The target is a TlpA family protein disulfide reductase from Bacillales.

Target sequence: MTACGSNTNDKTSKYGFEKTDIQGETIGLSEEKPTLIYFMAAWCPTCVGGEKVFAELHKQYGDKVQLITVDIDPSVDTKEQLKKFQQKYGGNWPHVIDENQEMAKKFQVKQLEEVSLINLKGEQVFRGVNPSLEELQEALANEGVTR

Starting binder sequence: GSPSLKVRAMLFADGILQVYFIDEELDLTLRIDVDLKKLGIDPYDVKEEHYDKILKELEKELSKYVDKKIVKRYLKKAREYFKENGIKPLPQ

Here is the predicted structure of the unmutated complex.
């Protein structure tokens, strides 16, 4: 049993959350490393680019950053569709269906392809739309995280 | 088989309805933003009676990117999508 939560990452913090990913694992903000969250939809053709950027970050940073991909259109996308998207374009990091759109609301998502970086203090220190690999590398470096 | 044209729509917290036209035949993906509040539509209470107003705004915006025949086809597909799936209002 894996429990997620602390004073920094509990539901009363601005960006704290607890979700079950499509593999059945409980996820939330990490107390040990910053979290990059990609908001997308499996049906969205332009979302493939950001997932591939996350795949490259995963290769470069390993366990120094927590990556999470979040599908914010549960009315259309199924768990199976998101799993296929992950297998085709992504990699071995948590993928979540935002069933009640709780994360989209909490993070005030205004469009697909948004990425948020949340530091160990639970603060959003980067937000961008379809950011480049270089922009995300810079955001991580600003938080003291390098390859 | 799947049709060569798909329509998807999402309503975001700022009251903007983002409508995607994914046209495999033309190799074209267009996103049209519709500000529901400027149309006098409450984003927390979107109903079928609002669809014609939304479709009229889509027609105006699509005309900037594609010719009249394509606009007509896209609007027909968007109307079908809205009727079949609805437009999910913002959560309370």
């Amino acid at each position: 049993m894996t429990a997620c939560g602390s004073n920094t990452n509990d539901k009363t913090s601005k960006y704290g959350f607890e979700k079950t990913d499509i593999q059945g694992e409980t996820i939330g903000l990490s107390e040990e490393k910053p979290t990059l969250i990609y908001f997308m939809a499996a049906w969205c053709p332009t979302c493939v680019g950001g997932e591939k950027v996350f795949a490259e970050l995963h290769k470069q940073y390993g366990d120094k950053v927590q990556l999470i991909t979040v599908d914010i259109d549960p009315s259309v996308d199924t768990k199976e569709q998101l799993k296929k998207f992950q297998q085709k374009y992504g990699g071995n990091w948590p993928h979540v269906i935002d069933e009640n759109q709780e994360m989209a609301k909490k993070f005030q998502v205004k469009q697909l392809e948004e990425v948020s970086l949340i530091n160990l203090k639970g603060e959003q220190v980067f937000r961008g739309v379809n950011p480049s690999l270089e922009e995300l590398q810079e955001a991580l470096a600003n938080e003291g995280v390098t390859r | 088989g799947s049709p060569s044209l798909k329509v998807r729509a999402m309503l975001f917290a700022d009251g903007i309805l983002q409508v995607y036209f994914i046209d495999e035949e033309l190799d074209l993906t267009l996103r049209i933003d519709v500000d529901l509040k400027k149309l006098g539509i409450d984003p927390y209470d979107v109903k079928e009676e609002h669809y014609d107003k939304i479709l009229k705004e889509l027609e105006k915006e699509l005309s900037k990117y594609v010719d009249k025949k394509i606009v007509k086809r896209y609007l027909k597909k968007a109307r079908e999508y809205f009727k079949e799936n609805g437009i999910k209002p913002l959560p309370q």

All structures and changes in binding described here come from computation, not from measurement.

## Candidate 1: Y20R and R31A

Together, the binder edits Y20R and R31A are predicted to be strongly deleterious. In the parent, here the starting design, Y20 on the second strand lies against target W43 and L112, while R31 on the third hydrogen-bonds to target Q111. The candidate cannot be placed reliably on the target. Losing either the aromatic ring or the hydrogen bond could be responsible.

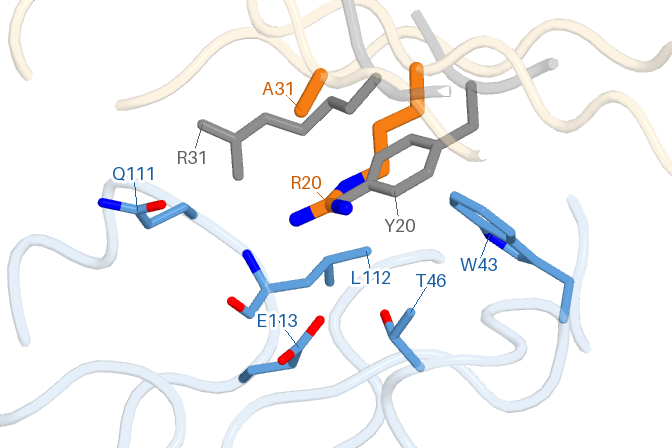
Y20R and R31A near target W43, Q111 and L112, with old side chains in gray, new ones in orange and target residues in blue. In every panel, a dashed line is a polar contact in that particular model; some don't hold up in repeat predictions, and the text doesn't count them.

## Candidate 2: A13V and I22V

With A13V and I22V, predicted binding is greatly reduced. Loop residue A13 only grazes target V109, and valine makes no lasting contact. On the second strand, I22 spans target W43 and P45, but the shorter valine reaches only P45. Binder M10 also loses W43, so poorer coverage of this tryptophan is a plausible cause.

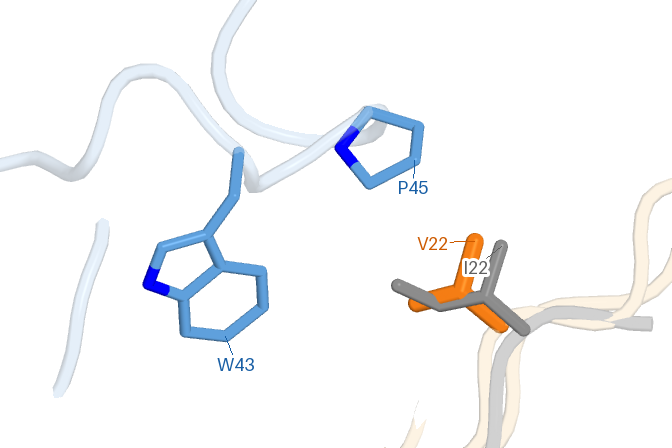
I22V beside target W43 and P45.

## Candidate 3: F12W

F12W is predicted to be deleterious. On the first strand, F12 nestles among target I72, V109, K110 and Q111, and tryptophan keeps these neighbors. The binder's tail gains contacts with target Q101 and K105, but binder M10 loses target D73. The larger ring may disturb the fit around it.

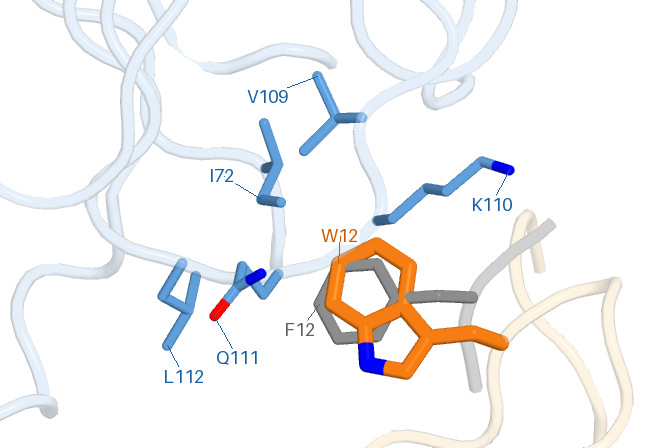
F12W among target I72, V109, K110 and Q111.

## Candidate 4: R31S and P91G

Combining R31S with P91G reduces predicted binding. Serine gives up the hydrogen bond to target Q111, while binder F12 loses target I72 and binder Q18 loses its bond to the target K110 backbone. In the tail, G91 forms a backbone hydrogen bond to target Q101, where proline had no stable contact. Binder Y20 and L90 also gain target C44 and Q101, respectively, but the gains apparently do not offset the losses.

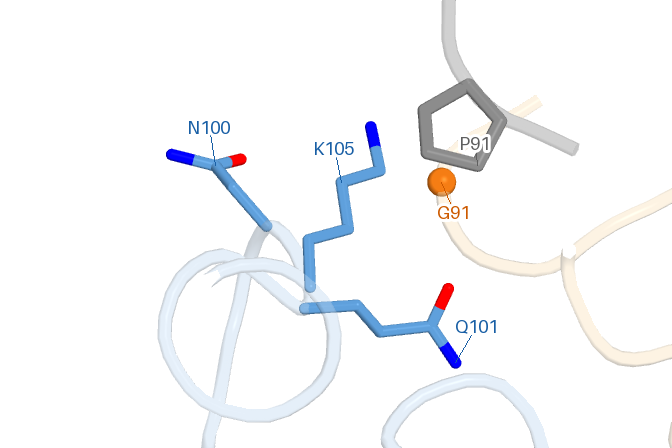
P91G near target N100, Q101 and K105.

## Candidate 5: Q18M

Predicted binding is reduced by Q18M. On the second strand, Q18 rests against target Q111 and hydrogen-bonds to the backbone of target K110. Methionine preserves the packing but has no amide to make the bond, which suggests that this position needs polar chemistry as well as length.

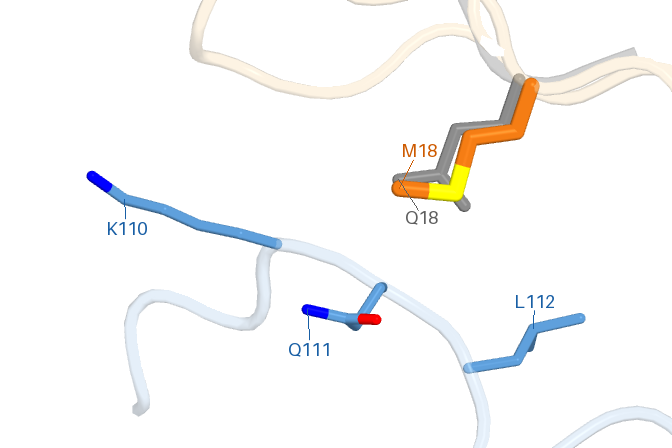
Q18M beside target K110 and Q111.

## Candidate 6: T29F and L90I

The pair T29F and L90I is predicted to be beneficial. On the third strand, T29 only brushes target P45, whereas phenylalanine covers P45 and T46; aromatic rings often stack well against proline. In the tail, L90 has no settled partner, but isoleucine sits against target Q101 and A104, and binder P91 also gains Q101. Either patch could contribute, and both edits are carried into the new parent.

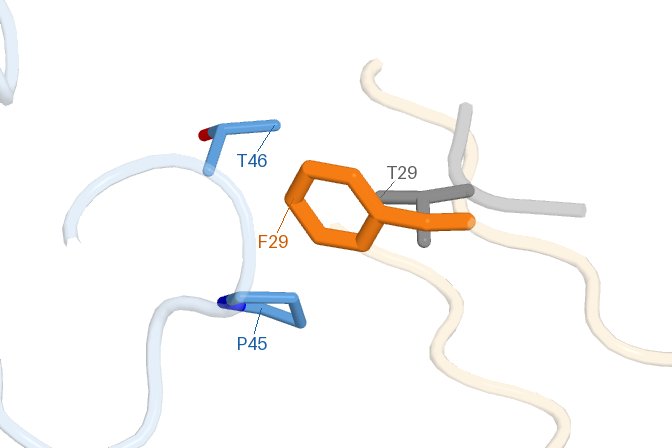
T29F beside target P45 and T46.

## Candidate 7: F12W

In this parent, F12W greatly reduces predicted binding. Tryptophan again meets target I72, V109, K110 and Q111. Elsewhere, binder Y20 loses target L112, binder I90 loses target A104, and the backbone of binder Q92 no longer hydrogen-bonds to target K105. The extra bulk seems to be accommodated at the expense of other contacts.

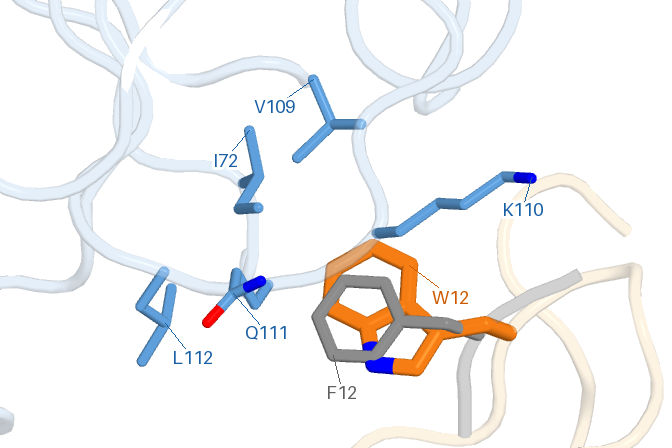
F12W with target I72, V109, K110, Q111 and L112.

## Candidate 8: D14W and Y20L

D14W with Y20L is predicted to be highly deleterious. Loop residue D14 makes only glancing contact with target K110, while Y20 covers target W43 and L112. The candidate has no trustworthy binding geometry, so its contacts cannot be read. Leucine may be a poor substitute for the flat tyrosine ring, but the bulky tryptophan could also be at fault.

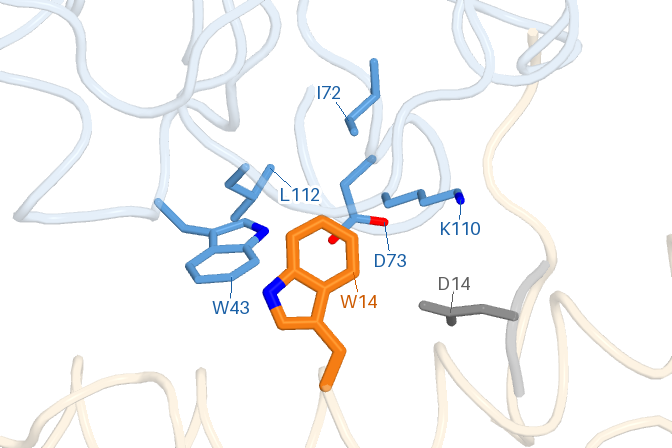
D14W, with the candidate laid onto the parent's pose, near target W43, I72, K110 and L112.

## Candidate 9: N85R and Q92D

Predicted binding is improved by N85R and Q92D. On the second helix, N85 has no regular contact with the target, but the longer arginine hydrogen-bonds to the backbone of target S75. At the tip of the tail, the backbone bond from Q92 to target K105 gives way to a faint contact from D92. The new arginine bond may explain the gain, although attraction between aspartate and lysine could also help. Both edits pass into the parent.

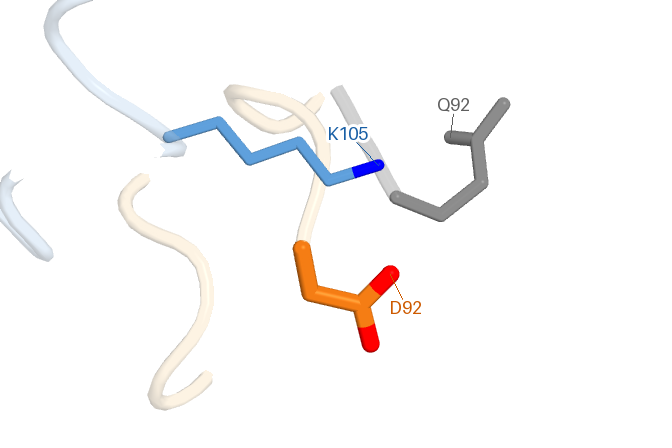
Q92D near target K105.

## Candidate 10: F12M and R31K

F12M and R31K bring a large reduction in predicted binding. Lysine keeps the hydrogen bond to target Q111. Methionine, however, retains only target K110, giving up the contacts that F12 makes with I72, V109 and Q111. This points toward the missing ring, though the two edits are not tested separately.

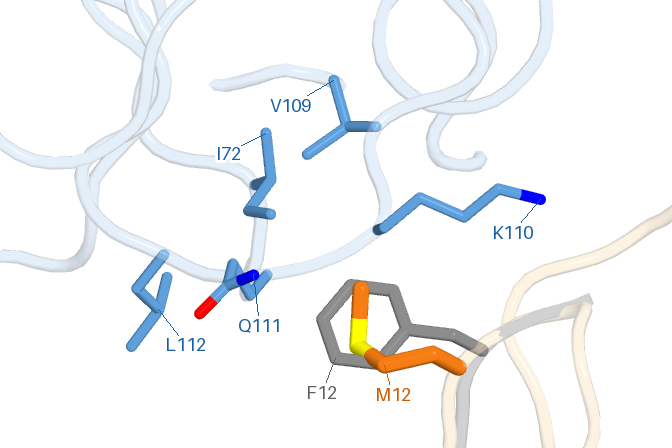
F12M near target I72, V109, K110 and Q111.

## Candidate 11: F12W

Applied to the updated parent, F12W is predicted to be strongly deleterious. The ring keeps its usual neighbors, but binder Q18 loses its bond to the target K110 backbone and binder I90 loses target A104. The lost contacts vary between parents, which suggests a general misfit rather than one specific clash.

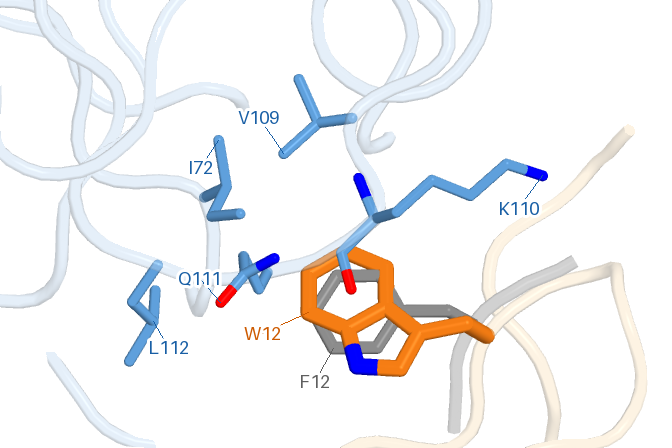
F12W surrounded by target I72, V109, K110 and Q111.

## Candidate 12: F12W and I90V

When F12W is paired with I90V, predicted binding is sharply reduced. Tryptophan keeps the contacts of phenylalanine and adds a hydrogen bond to the target K110 backbone. The smaller valine holds target Q101 but loses A104. An added hydrogen bond evidently does not guarantee a better design.

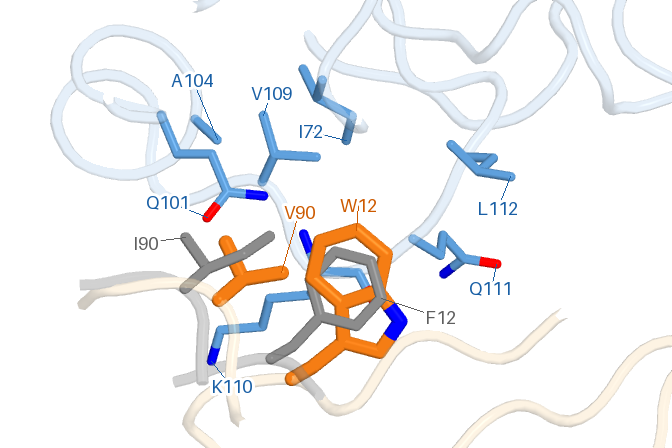
F12W and I90V with target I72, Q101, A104 and K110.

## Candidate 13: M10K and I90Q

M10K and I90Q are predicted to be severely deleterious. In the parent, M10 on the first strand sits among target W43, I72, D73 and L112, and I90 meets target Q101 and A104. No dependable complex emerges for the candidate. Burying a charge in the mostly nonpolar site around M10 would probably be costly, but the polar glutamine may share the blame.

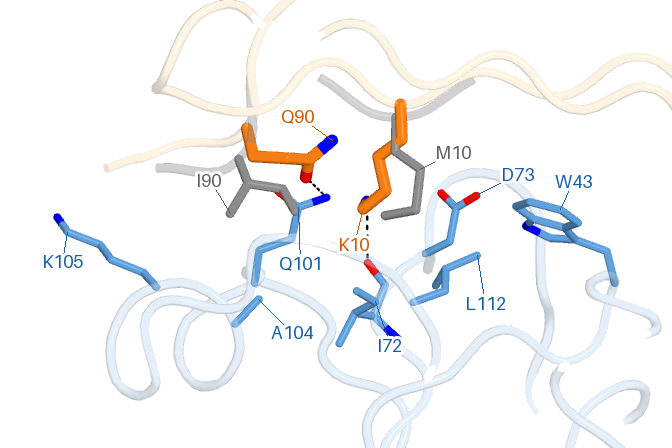
M10K and I90Q with target W43, I72, Q101, A104 and L112.

## Candidate 14: F12R and D92V

Predicted binding is much reduced with F12R and D92V. Of the target residues around F12, arginine keeps only Q111, and the binder shifts position. Binder Q18 and R31 lose their hydrogen bonds, and binder I22 leaves target W43. V92 regains a backbone bond to target K105, which appears small compensation for the disruption along the strands.

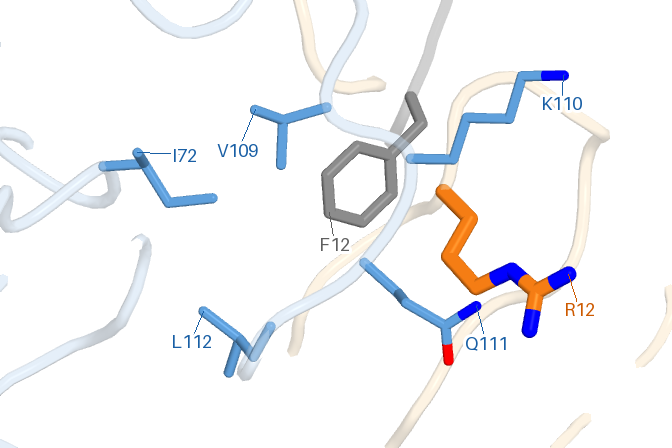
F12R near target I72, V109, K110 and Q111.

## Candidate 15: I90L

Restoring leucine through I90L is predicted to be deleterious. Isoleucine lies against target Q101 and A104, whereas leucine finds no persistent contact. The two are the same size, so shape probably matters, with branching near the backbone helping to seat the tail. This supports a contribution from L90I in candidate 6, without establishing that of T29F.

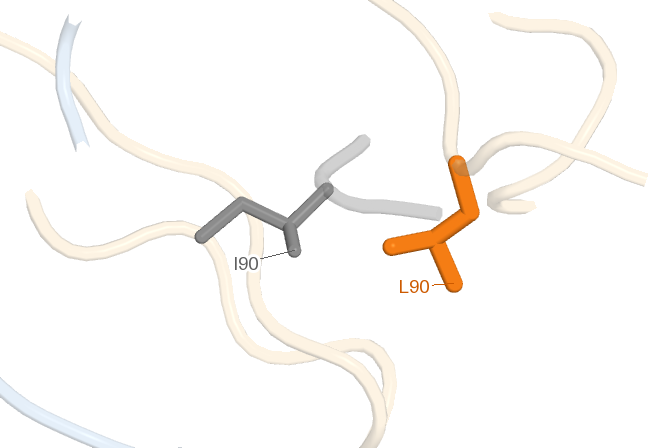
I90L, with the parent laid onto the candidate's pose and no target residue close enough to draw.

## Candidate 16: P91T

P91T reduces predicted binding. In the current parent, P91 leans against target K105, while threonine scarcely reaches it. Proline may serve both as a nonpolar surface for the lysine's carbon chain and as a brace for the tail.

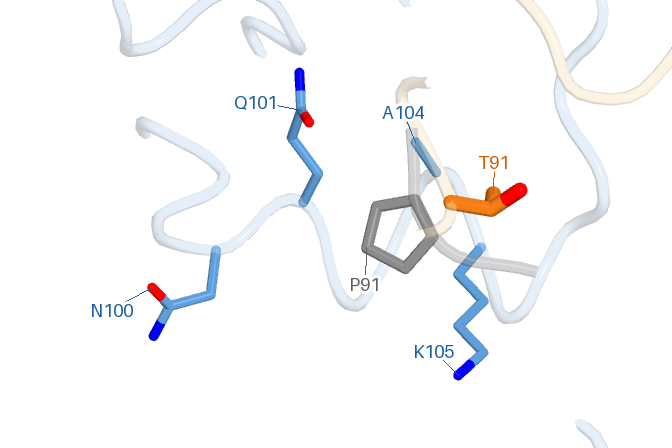
P91T near target Q101, A104 and K105.

## Candidate 17: P89W and I90V

P89W together with I90V is predicted to be deleterious. Despite its size, tryptophan only skims target Q101, as proline does. Valine again keeps Q101 and loses target A104. That lost contact, or a looser tail without its proline, could account for the result.

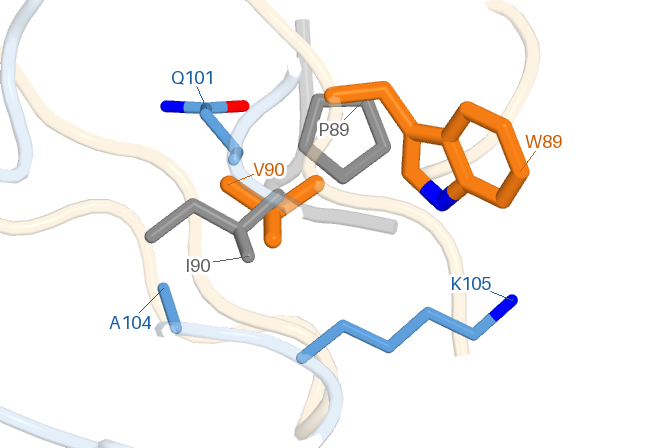
P89W and I90V near target Q101, A104 and K105.

## Candidate 18: P43K

With P43K, predicted binding is improved, and the edit is kept. Neither proline nor lysine at this binder loop position makes sustained contact with the target, so the contacts do not explain the gain.

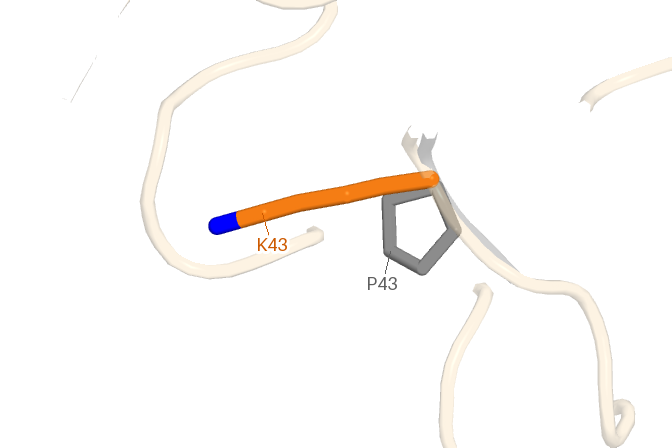
P43K, with no target residue close enough to draw.

## The final design

Candidate 18 is the best design overall. It carries T29F, P43K, N85R, L90I and Q92D, has a confidently modelled interface, and shows greatly improved predicted binding relative to the start.

Final binder sequence: GSPSLKVRAMLFADGILQVYFIDEELDLFLRIDVDLKKLGIDKYDVKEEHYDKILKELEKELSKYVDKKIVKRYLKKAREYFKERGIKPIPD

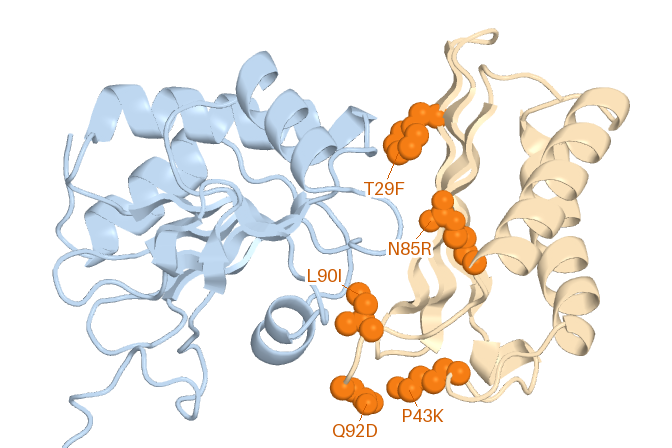
The final complex, with the target in pale blue, the binder in pale orange and side chains that differ from the start as orange spheres.

## What this target wants

The predictions favor a binder whose strands cover the largely nonpolar surface around target W43, P45, I72 and L112. Binder R8 lies along target W43 and V76, joined by a flexible hydrophobic residue at M10, an aromatic ring at Y20 and a branched aliphatic residue at I22. Position 12 favors phenylalanine, with tryptophan disfavored in every parent tried. Beside it, position 18 favors an amide that can bond to the target K110 backbone, and R31 supplies a long donor for target Q111.

At the edges, the predictions favor binder I90 against target Q101 and A104, and binder P91 against target K105. The favored design also has an aromatic F29 over target P45 and T46 and a long R85 reaching the target S75 backbone, although each arrives with a second edit.

The clearest edits to avoid are those tested alone: F12W, Q18M, I90L and P91T. Paired edits also caution against charge at binder positions 10, 12 and 20, removing the ring at 12 or 20, and shortening the side chain at 22, 31 or 90.